Changing a minibinder against a Proteus CerR family protein

The target is a CerR family C-terminal domain-containing protein from Proteus.

Target sequence: MILREQLEPTENYELIYHNLIEPFHLRLSHLIELIDKKSDTLTTTIRAHAVIGQILGFVIARKAFLLRIDKQEMTSQLLDKIAQEISQLSVNALLTINQ

Starting binder sequence: EEEEEEEEIEEEIEILEKILKILEKKFKKAKKKFKKREKKIKEEGKEKGIKNEDEIIKLFNDNEDILEYMGDYLLYAFMAKLVKKKIKELKEEL

A model of the two together, with the target as the first chain:
């Protein structure tokens, strides 16, 4: 059922996109454009999408991740660790590419 | 010419520090909302004995706000760290 909705988007998919995914994308893209004035819009959008993908991987697939690490709940302590690791993977890369 | 460049850097830092305050406030709000809502959803899930596939889909749809709060948590944490790092780099140019 969930896989079918991914392959053939429905009204539920468009609601998730417009209410969750698109607002995240717009907020991050605006910040990246503020910080990086040299890259074109497509480049900054792709970079924002890559970071959003990391975030959504933990949000949407949270139950699979919890099973993988043998935990039952996404705690704020775990979210802080996830945020730290996503930042280590991506923050310096975003700033260094334009030096 | 060097003074003008430093003034522009200082102005950028001022703007980013204001943005950082906003991001940190949004992060704290998202963290608080996440903790509160996660506890409530957990209690509701136990009461409903969720084993039915249709109930799982409804829980996902009905708890769009927990996904949003979790997403906001991670997004604003990332954005704040990005701005903090940029401010640090700009200050090192002064």
């Amino acid at each position: 059922m969930i896989l079918r909705e991914q392959l053939e988007p429905t009204e539920n998919y468009e609601l998730i996109y417009h209410n969750l995914i698109e607002p995240f994308h717009l907020r991050l893209s605006h910040l990246i454009e503020l910080i990086d004035k040299k890259s074109d819009t497509l480049t900054t959008t792709i970079r924002a999408h890559a970071v959003i993908g990391q975030i959504l991987g933990f949000v949407i697939a949270r139950k699979a991740f919890l099973l993988r690490i043998d935990k039952q709940e996404m705690t704020s302590q775990l979210l802080d660790k996830i945020a730290q690791e996503i930042s280590q993977l991506s923050v310096n890369a975003l700033l260094t590419i334009n030096q | 010419e060097e003074e003008e460049e430093e003034e522009e850097i200082e102005e950028e830092i001022e703007i980013l520090e204001k943005i950082l305050k906003i991001l940190e406030k949004k992060f704290k709000k998202a963290k608080k909302k996440f903790k509160k809502r996660e506890k409530k959803i957990k209690e509701e899930g136990k009461e409903k004995g969720i084993k039915n596939e249709d109930e799982i889909i409804k829980l996902f749809n009905d708890n769009e706000d927990i996904l949003e709060y979790m997403g906001d948590y991670l997004l604003y944490a990332f954005m704040a760290k990005l701005v903090k790092k940029k401010i640090k780099e700009l200050k090192e140019e002064l």

Every structure and effect described here comes from a computational prediction, not from measurement.

Round 1 is M79L, in binder helix 3. Relative to the starting design, its predicted effect is to reduce binding. The methionine lies against target R27, L28 and L31, while leucine keeps L28 and L31 but loses R27. The longer, unbranched side chain probably reaches across this patch better, so M79 stays.

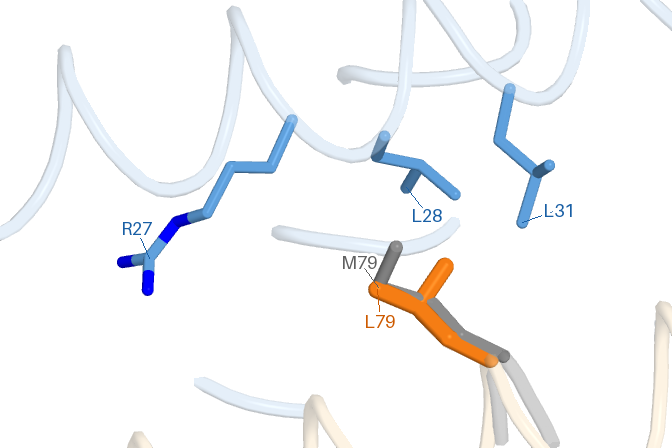
M79L beside target R27, L28 and L31, with the old side chain in gray, the new one in orange and target residues in blue. Only one of the repeated predictions is pictured each time, with dashes for its possible hydrogen bonds; the text follows the consensus of the predictions, so the two can differ.

Round 2 logs F78W, also in helix 3. Predicted affinity is maintained. The phenylalanine sits among target L28, V51, I86, S87, S90, V91 and L94. Tryptophan adds a hydrogen bond to S90 but gives up L94, and binder M79 and L82 lose touch with target L28 and L94, respectively. The gains and losses may cancel, and F78 stays.

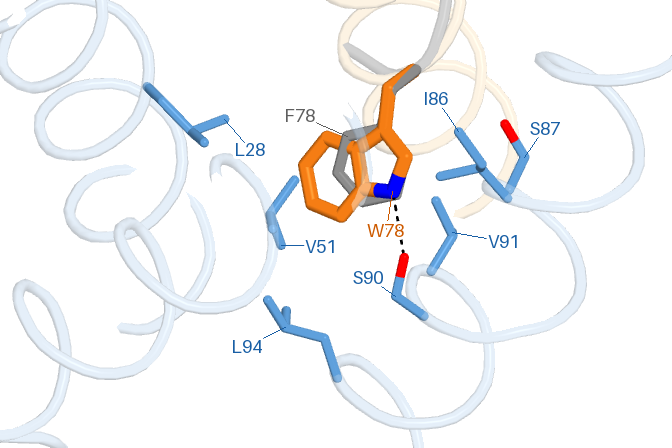
F78W among target L28, V51, I86, S87, S90, V91 and L94.

In round 3, M79I appears to impair predicted binding severely. No reliable bound structure emerges, so there are no new contacts to compare with methionine's against target R27, L28 and L31. Since leucine also falls short, hydrophobicity alone seems insufficient here, and isoleucine's branch next to the backbone may fit especially badly. The change is dropped.

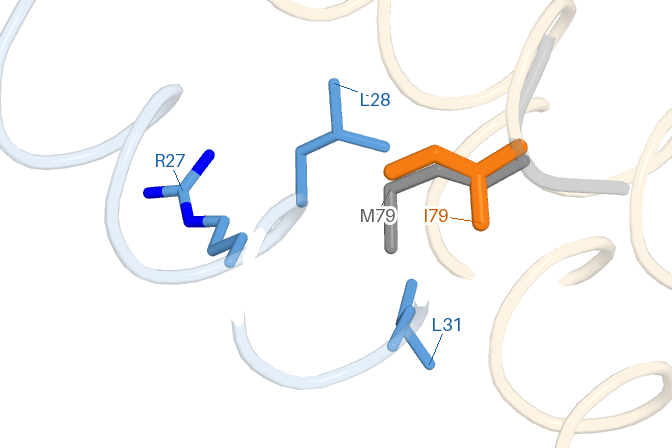
M79I with target R27, L28 and L31.

Round 4 is F78H, and what it does to modelled binding is reduce it. Histidine hydrogen bonds to target S90 and the backbone of I86, but no longer contacts L28, V91 or L94. This largely nonpolar pocket seems to suit a big hydrophobic ring, phenylalanine or tryptophan, better than a smaller polar one. The starting design remains the running best.

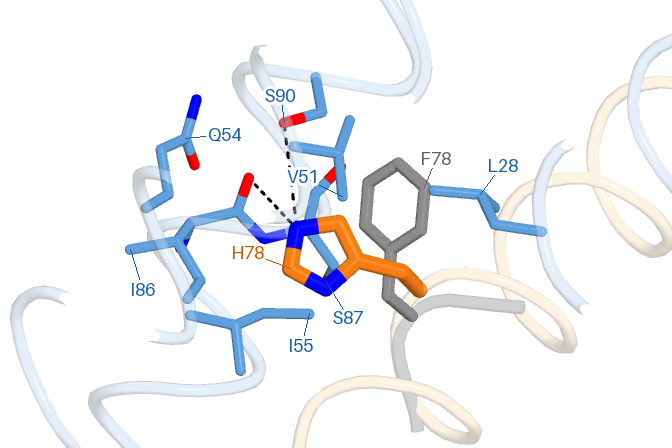
F78H among target L28, V51, I86, S87 and S90.

Round 5 brings E53F, in helix 2. Computed affinity holds about level. Neither side chain makes a lasting contact with the target, which probably explains why so drastic a swap matters so little. It is not kept.

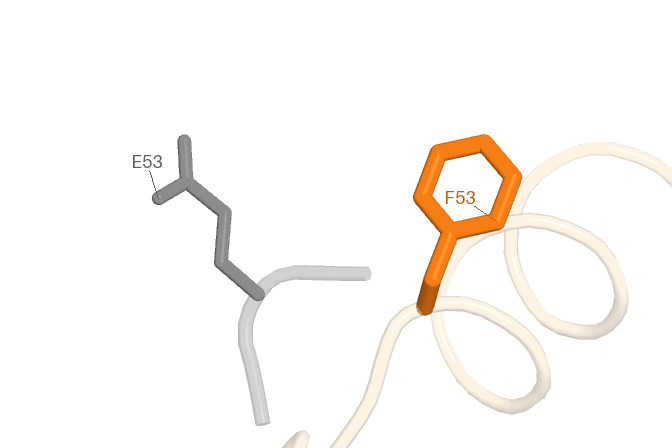
E53F, with the old binder laid onto the new pose and no target residue near enough to draw.

In round 6, E38R in helix 1 is predicted to improve binding. The glutamate only grazes target M74, whereas arginine forms a salt bridge with E73, hydrogen bonds to the M74 backbone and rests against T75. A long, positive side chain plausibly suits this acidic loop better than a negative one. Elsewhere, binder I57 meets target K63, binder M70 loses target R62 and L79, and binder E53 comes near the like charge of target D70. E38R is carried forward as the running best.

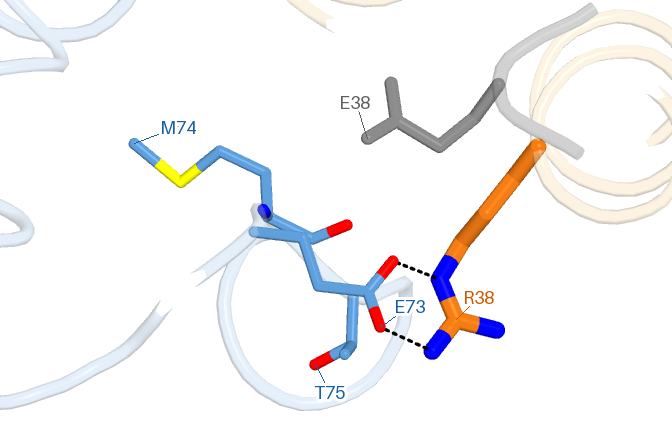
E38R beside target E73, M74 and T75.

Round 7 is K86R, in helix 3, and it does essentially nothing to predicted binding. Both side chains lie against target I35 and L95, presumably through their hydrocarbon stems. A new hydrogen bond from binder K85 to target N92 brings no evident benefit, and K86 stays.

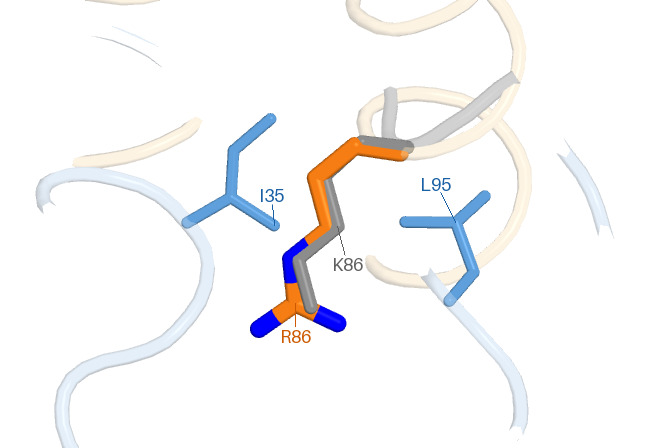
K86R beside target I35 and L95.

Round 8 logs D72A, in helix 3. Expected affinity is about the same. The aspartate makes a salt bridge with target R27, while alanine merely brushes F24. Either that bridge is worth little, or the renewed packing of binder M70 against target R62 and L79 offsets its loss. D72 stays.

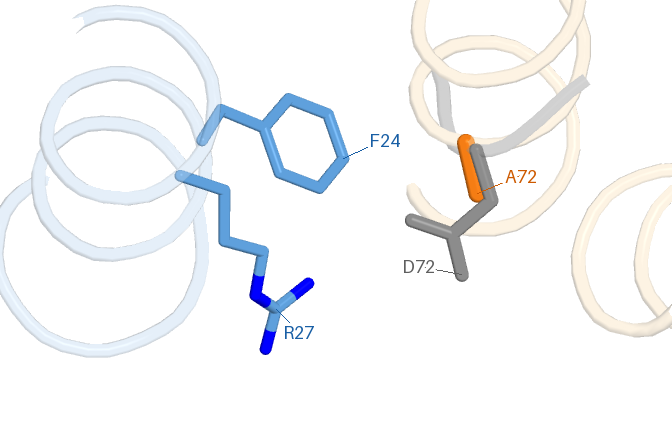
D72A beside target F24 and R27.

In round 9, F60V in helix 2 appears to improve modelled binding. The phenylalanine leans on target E73, and valine has no persistent contact of its own, so the gain probably comes through its neighbours. Binder I57 now lies against target E73, and binder N61 makes backbone-mediated hydrogen bonds with target R62 and Q72. Removing the bulky ring may let this stretch settle against the target, although binder R38 loses its contacts with target M74 and T75. The running best becomes E38R/F60V.

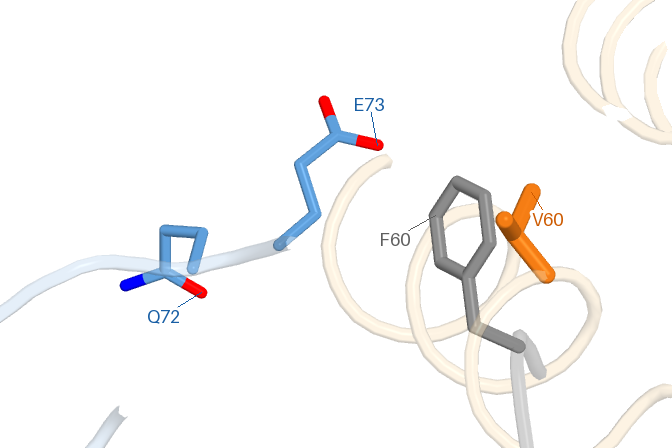
F60V near target Q72 and E73.

Round 10 is K81D, in helix 3, and relative to the running best it leaves predicted binding essentially unchanged. Aspartate keeps lysine's contact with target S87 and adds a hydrogen bond to it, while binder K85 and E89 come away from target L95. That looks like an even trade, and it is not adopted.

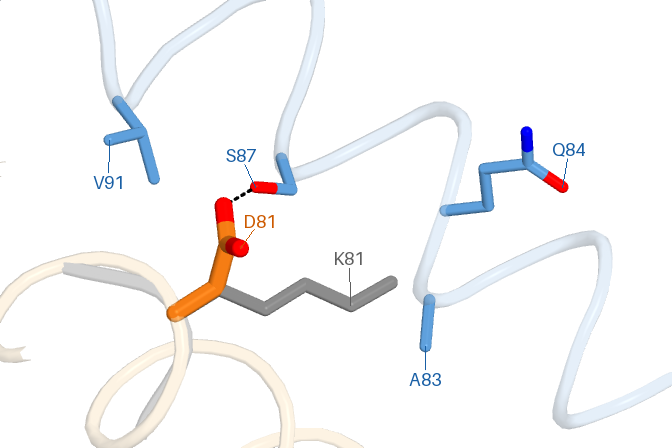
K81D near target A83, Q84, S87 and V91.

Round 11 repeats D72A, now with F60V in place. Computed affinity is maintained. In this background the aspartate only skims target F24 and R27, and alanine skims F24, so there seems little to lose. D72 again stays.

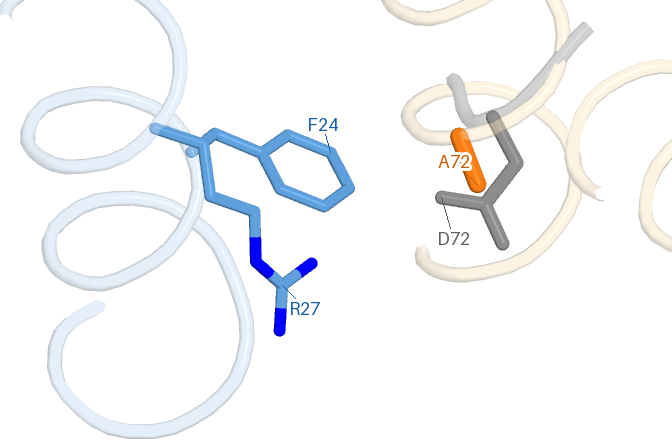
D72A with target F24 and R27.

In round 12, L16F in helix 1 appears to have no real effect on predicted binding. Leucine hardly reaches target L34, while the larger ring sits against both L34 and I35. The contacts do not explain why this extra hydrophobic packing earns nothing, and the change is left behind.

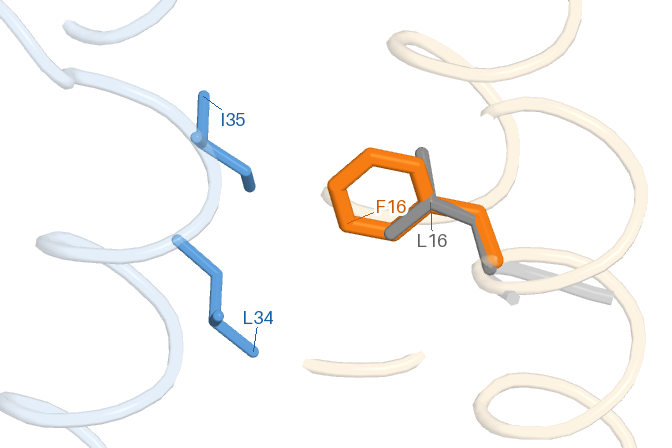
L16F beside target L34 and I35.

Round 13 is E68M, in helix 3, which does next to nothing to modelled binding. Glutamate has no stable partner on the target, and methionine reaches target L20. That contact may be too peripheral to matter, so E68 stays.

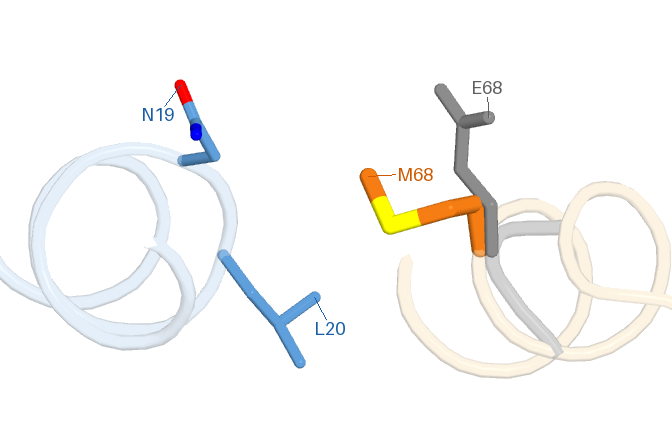
E68M near target N19 and L20.

Round 14 logs I19E, in helix 1. Predicted affinity holds steady. Isoleucine lightly touches target L31 and L34, glutamate only L34, and binder L82 also loses target L31. The position is probably exposed enough to tolerate a charge. The running best is unchanged.

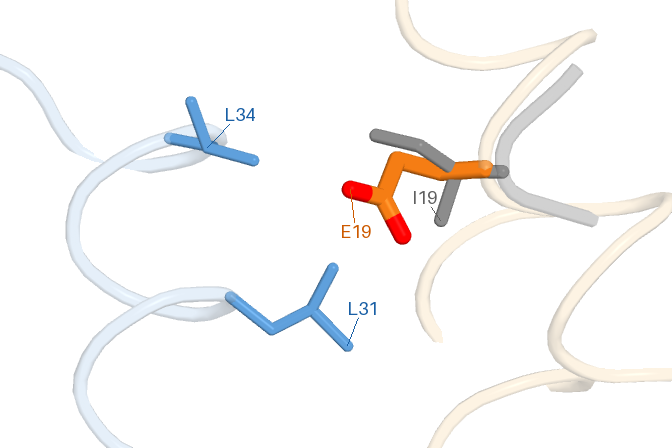
I19E near target L31 and L34.

In round 15, F34W in helix 1 seems to leave computed binding where it is. Both rings cover target M74, T75 and L79, and tryptophan extends to S76. Among the shifts nearby, binder K31 gains a hydrogen bond to target S76 while binder Y73 loses its own to that residue's backbone. The bigger ring apparently redistributes contacts without a net gain, and F34 stays.

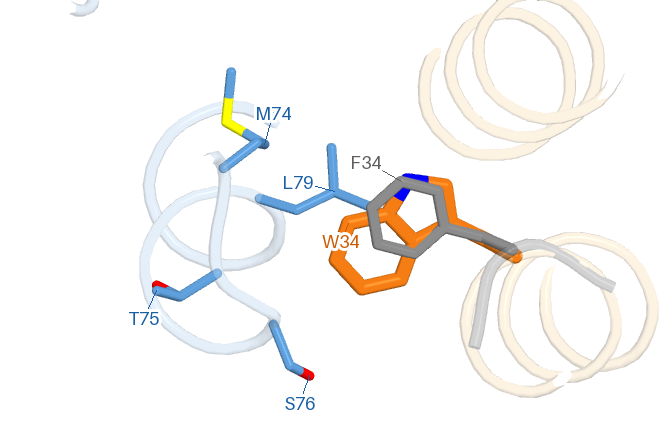
F34W beside target M74, T75, S76 and L79.

Round 16 is E12T, in helix 1, and its predicted effect on binding is negligible. Glutamate's salt bridge to target K37 disappears, and threonine puts nothing in its place. Ion pairs at the edge of an interface compete with water and often contribute little, which may be the case here. E12 stays.

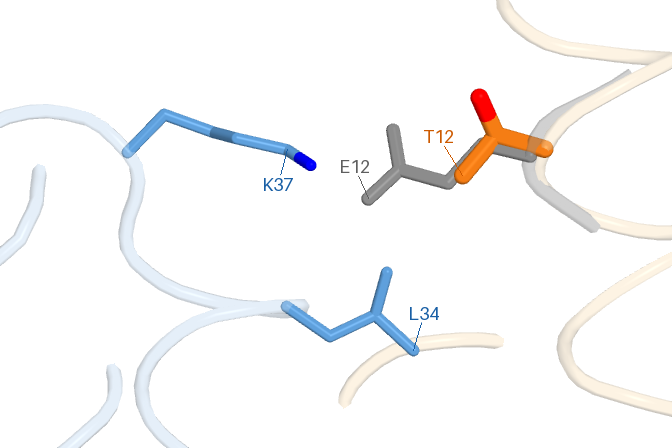
E12T near target L34 and K37.

Round 17 brings Y73R, in helix 3. Expected affinity is maintained. Tyrosine lies along target S76, L79 and D80, hydrogen bonding to the S76 backbone and to D80. Arginine keeps the backbone bond and the packing against S76 and L79, and forms a salt bridge with D80. It seems to do much the same job, and Y73 stays.

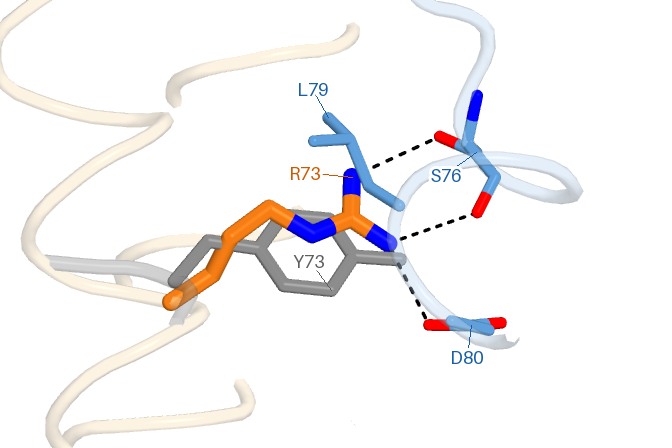
Y73R beside target S76, L79 and D80.

In round 18, G71S in helix 3 appears to make no difference to modelled binding. Glycine is just within reach of target F24, I55 and V59, and serine makes firmer contact with F24. There seems to be room for a small side chain but no clear reward for this one, so it is not kept.

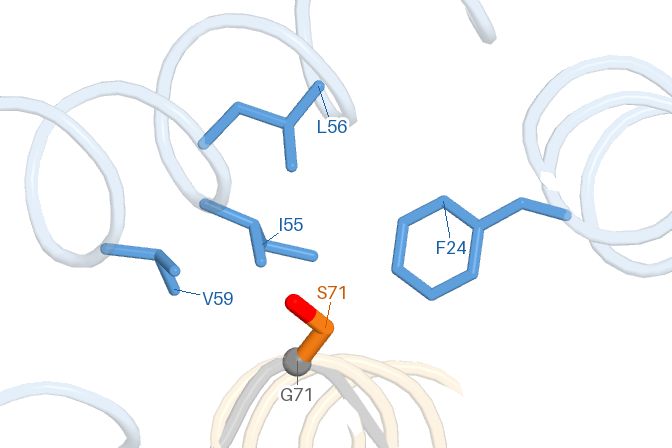
G71S among target F24, I55, L56 and V59.

Round 19 is L75F, in helix 3, and against the running best it does essentially nothing to predicted binding. Leucine contacts target F24 and I55, and phenylalanine adds R27 and L28. Leucine may already bury the surface that matters, and it stays.

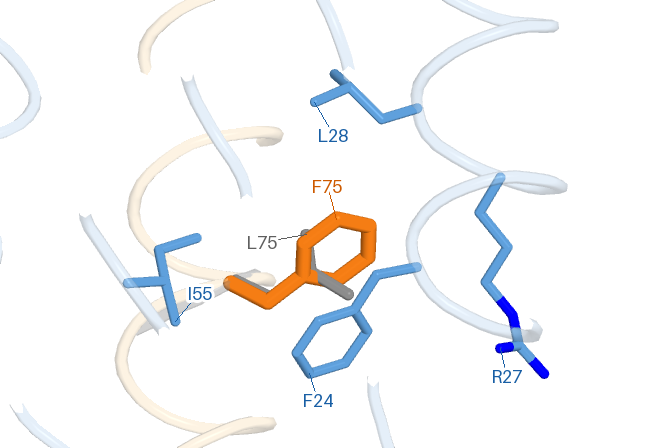
L75F among target F24, R27, L28 and I55.

The best design overall is E38R/F60V, which is predicted to bind far better than the starting design and has a confidently modelled interface.

Final binder sequence: EEEEEEEEIEEEIEILEKILKILEKKFKKAKKKFKKRRKKIKEEGKEKGIKNEDEIIKLVNDNEDILEYMGDYLLYAFMAKLVKKKIKELKEEL

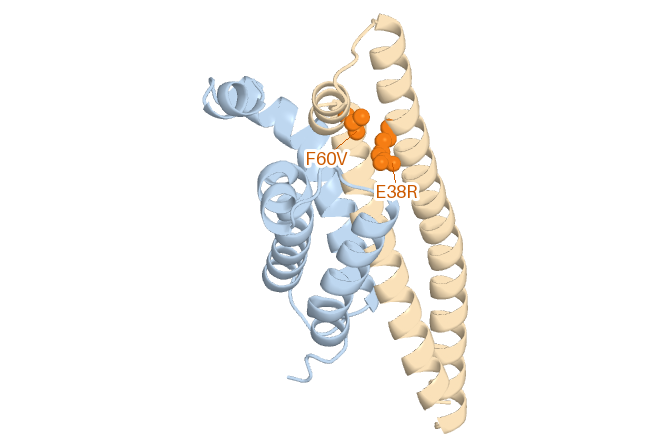
The whole final complex, with the target in pale blue, the binder in pale orange and the E38R/F60V side chains as orange spheres.

For this target, the predictions favor a hydrophobic face on binder helix 3, made of L67, M70, L74, L75, F78, M79 and L82, laid against the target's helices. Position 78 does best with a large hydrophobic aromatic, phenylalanine or tryptophan, in the pocket around target L28, V51 and V91. Position 79 prefers flexible, unbranched methionine across target R27, L28 and L31, while position 75 accepts leucine or phenylalanine. The rest of that face is untested, so its importance is inferred from contacts alone.

Beside this core, the predictions favor a positive side chain at binder position 38, where arginine joins binder K42 in pairing with target E73, and the smaller valine over phenylalanine at binder position 60. Binder position 73 can meet target S76 and D80 with either tyrosine or arginine. Extra hydrophobic contact at binder positions 16 and 68 buys no clear predicted affinity, and the acid at 12 or 72 can go at little cost. The choices the predictions argue against in the binder are leucine and especially isoleucine at 79, histidine at 78, glutamate at 38 and a bulky ring at 60.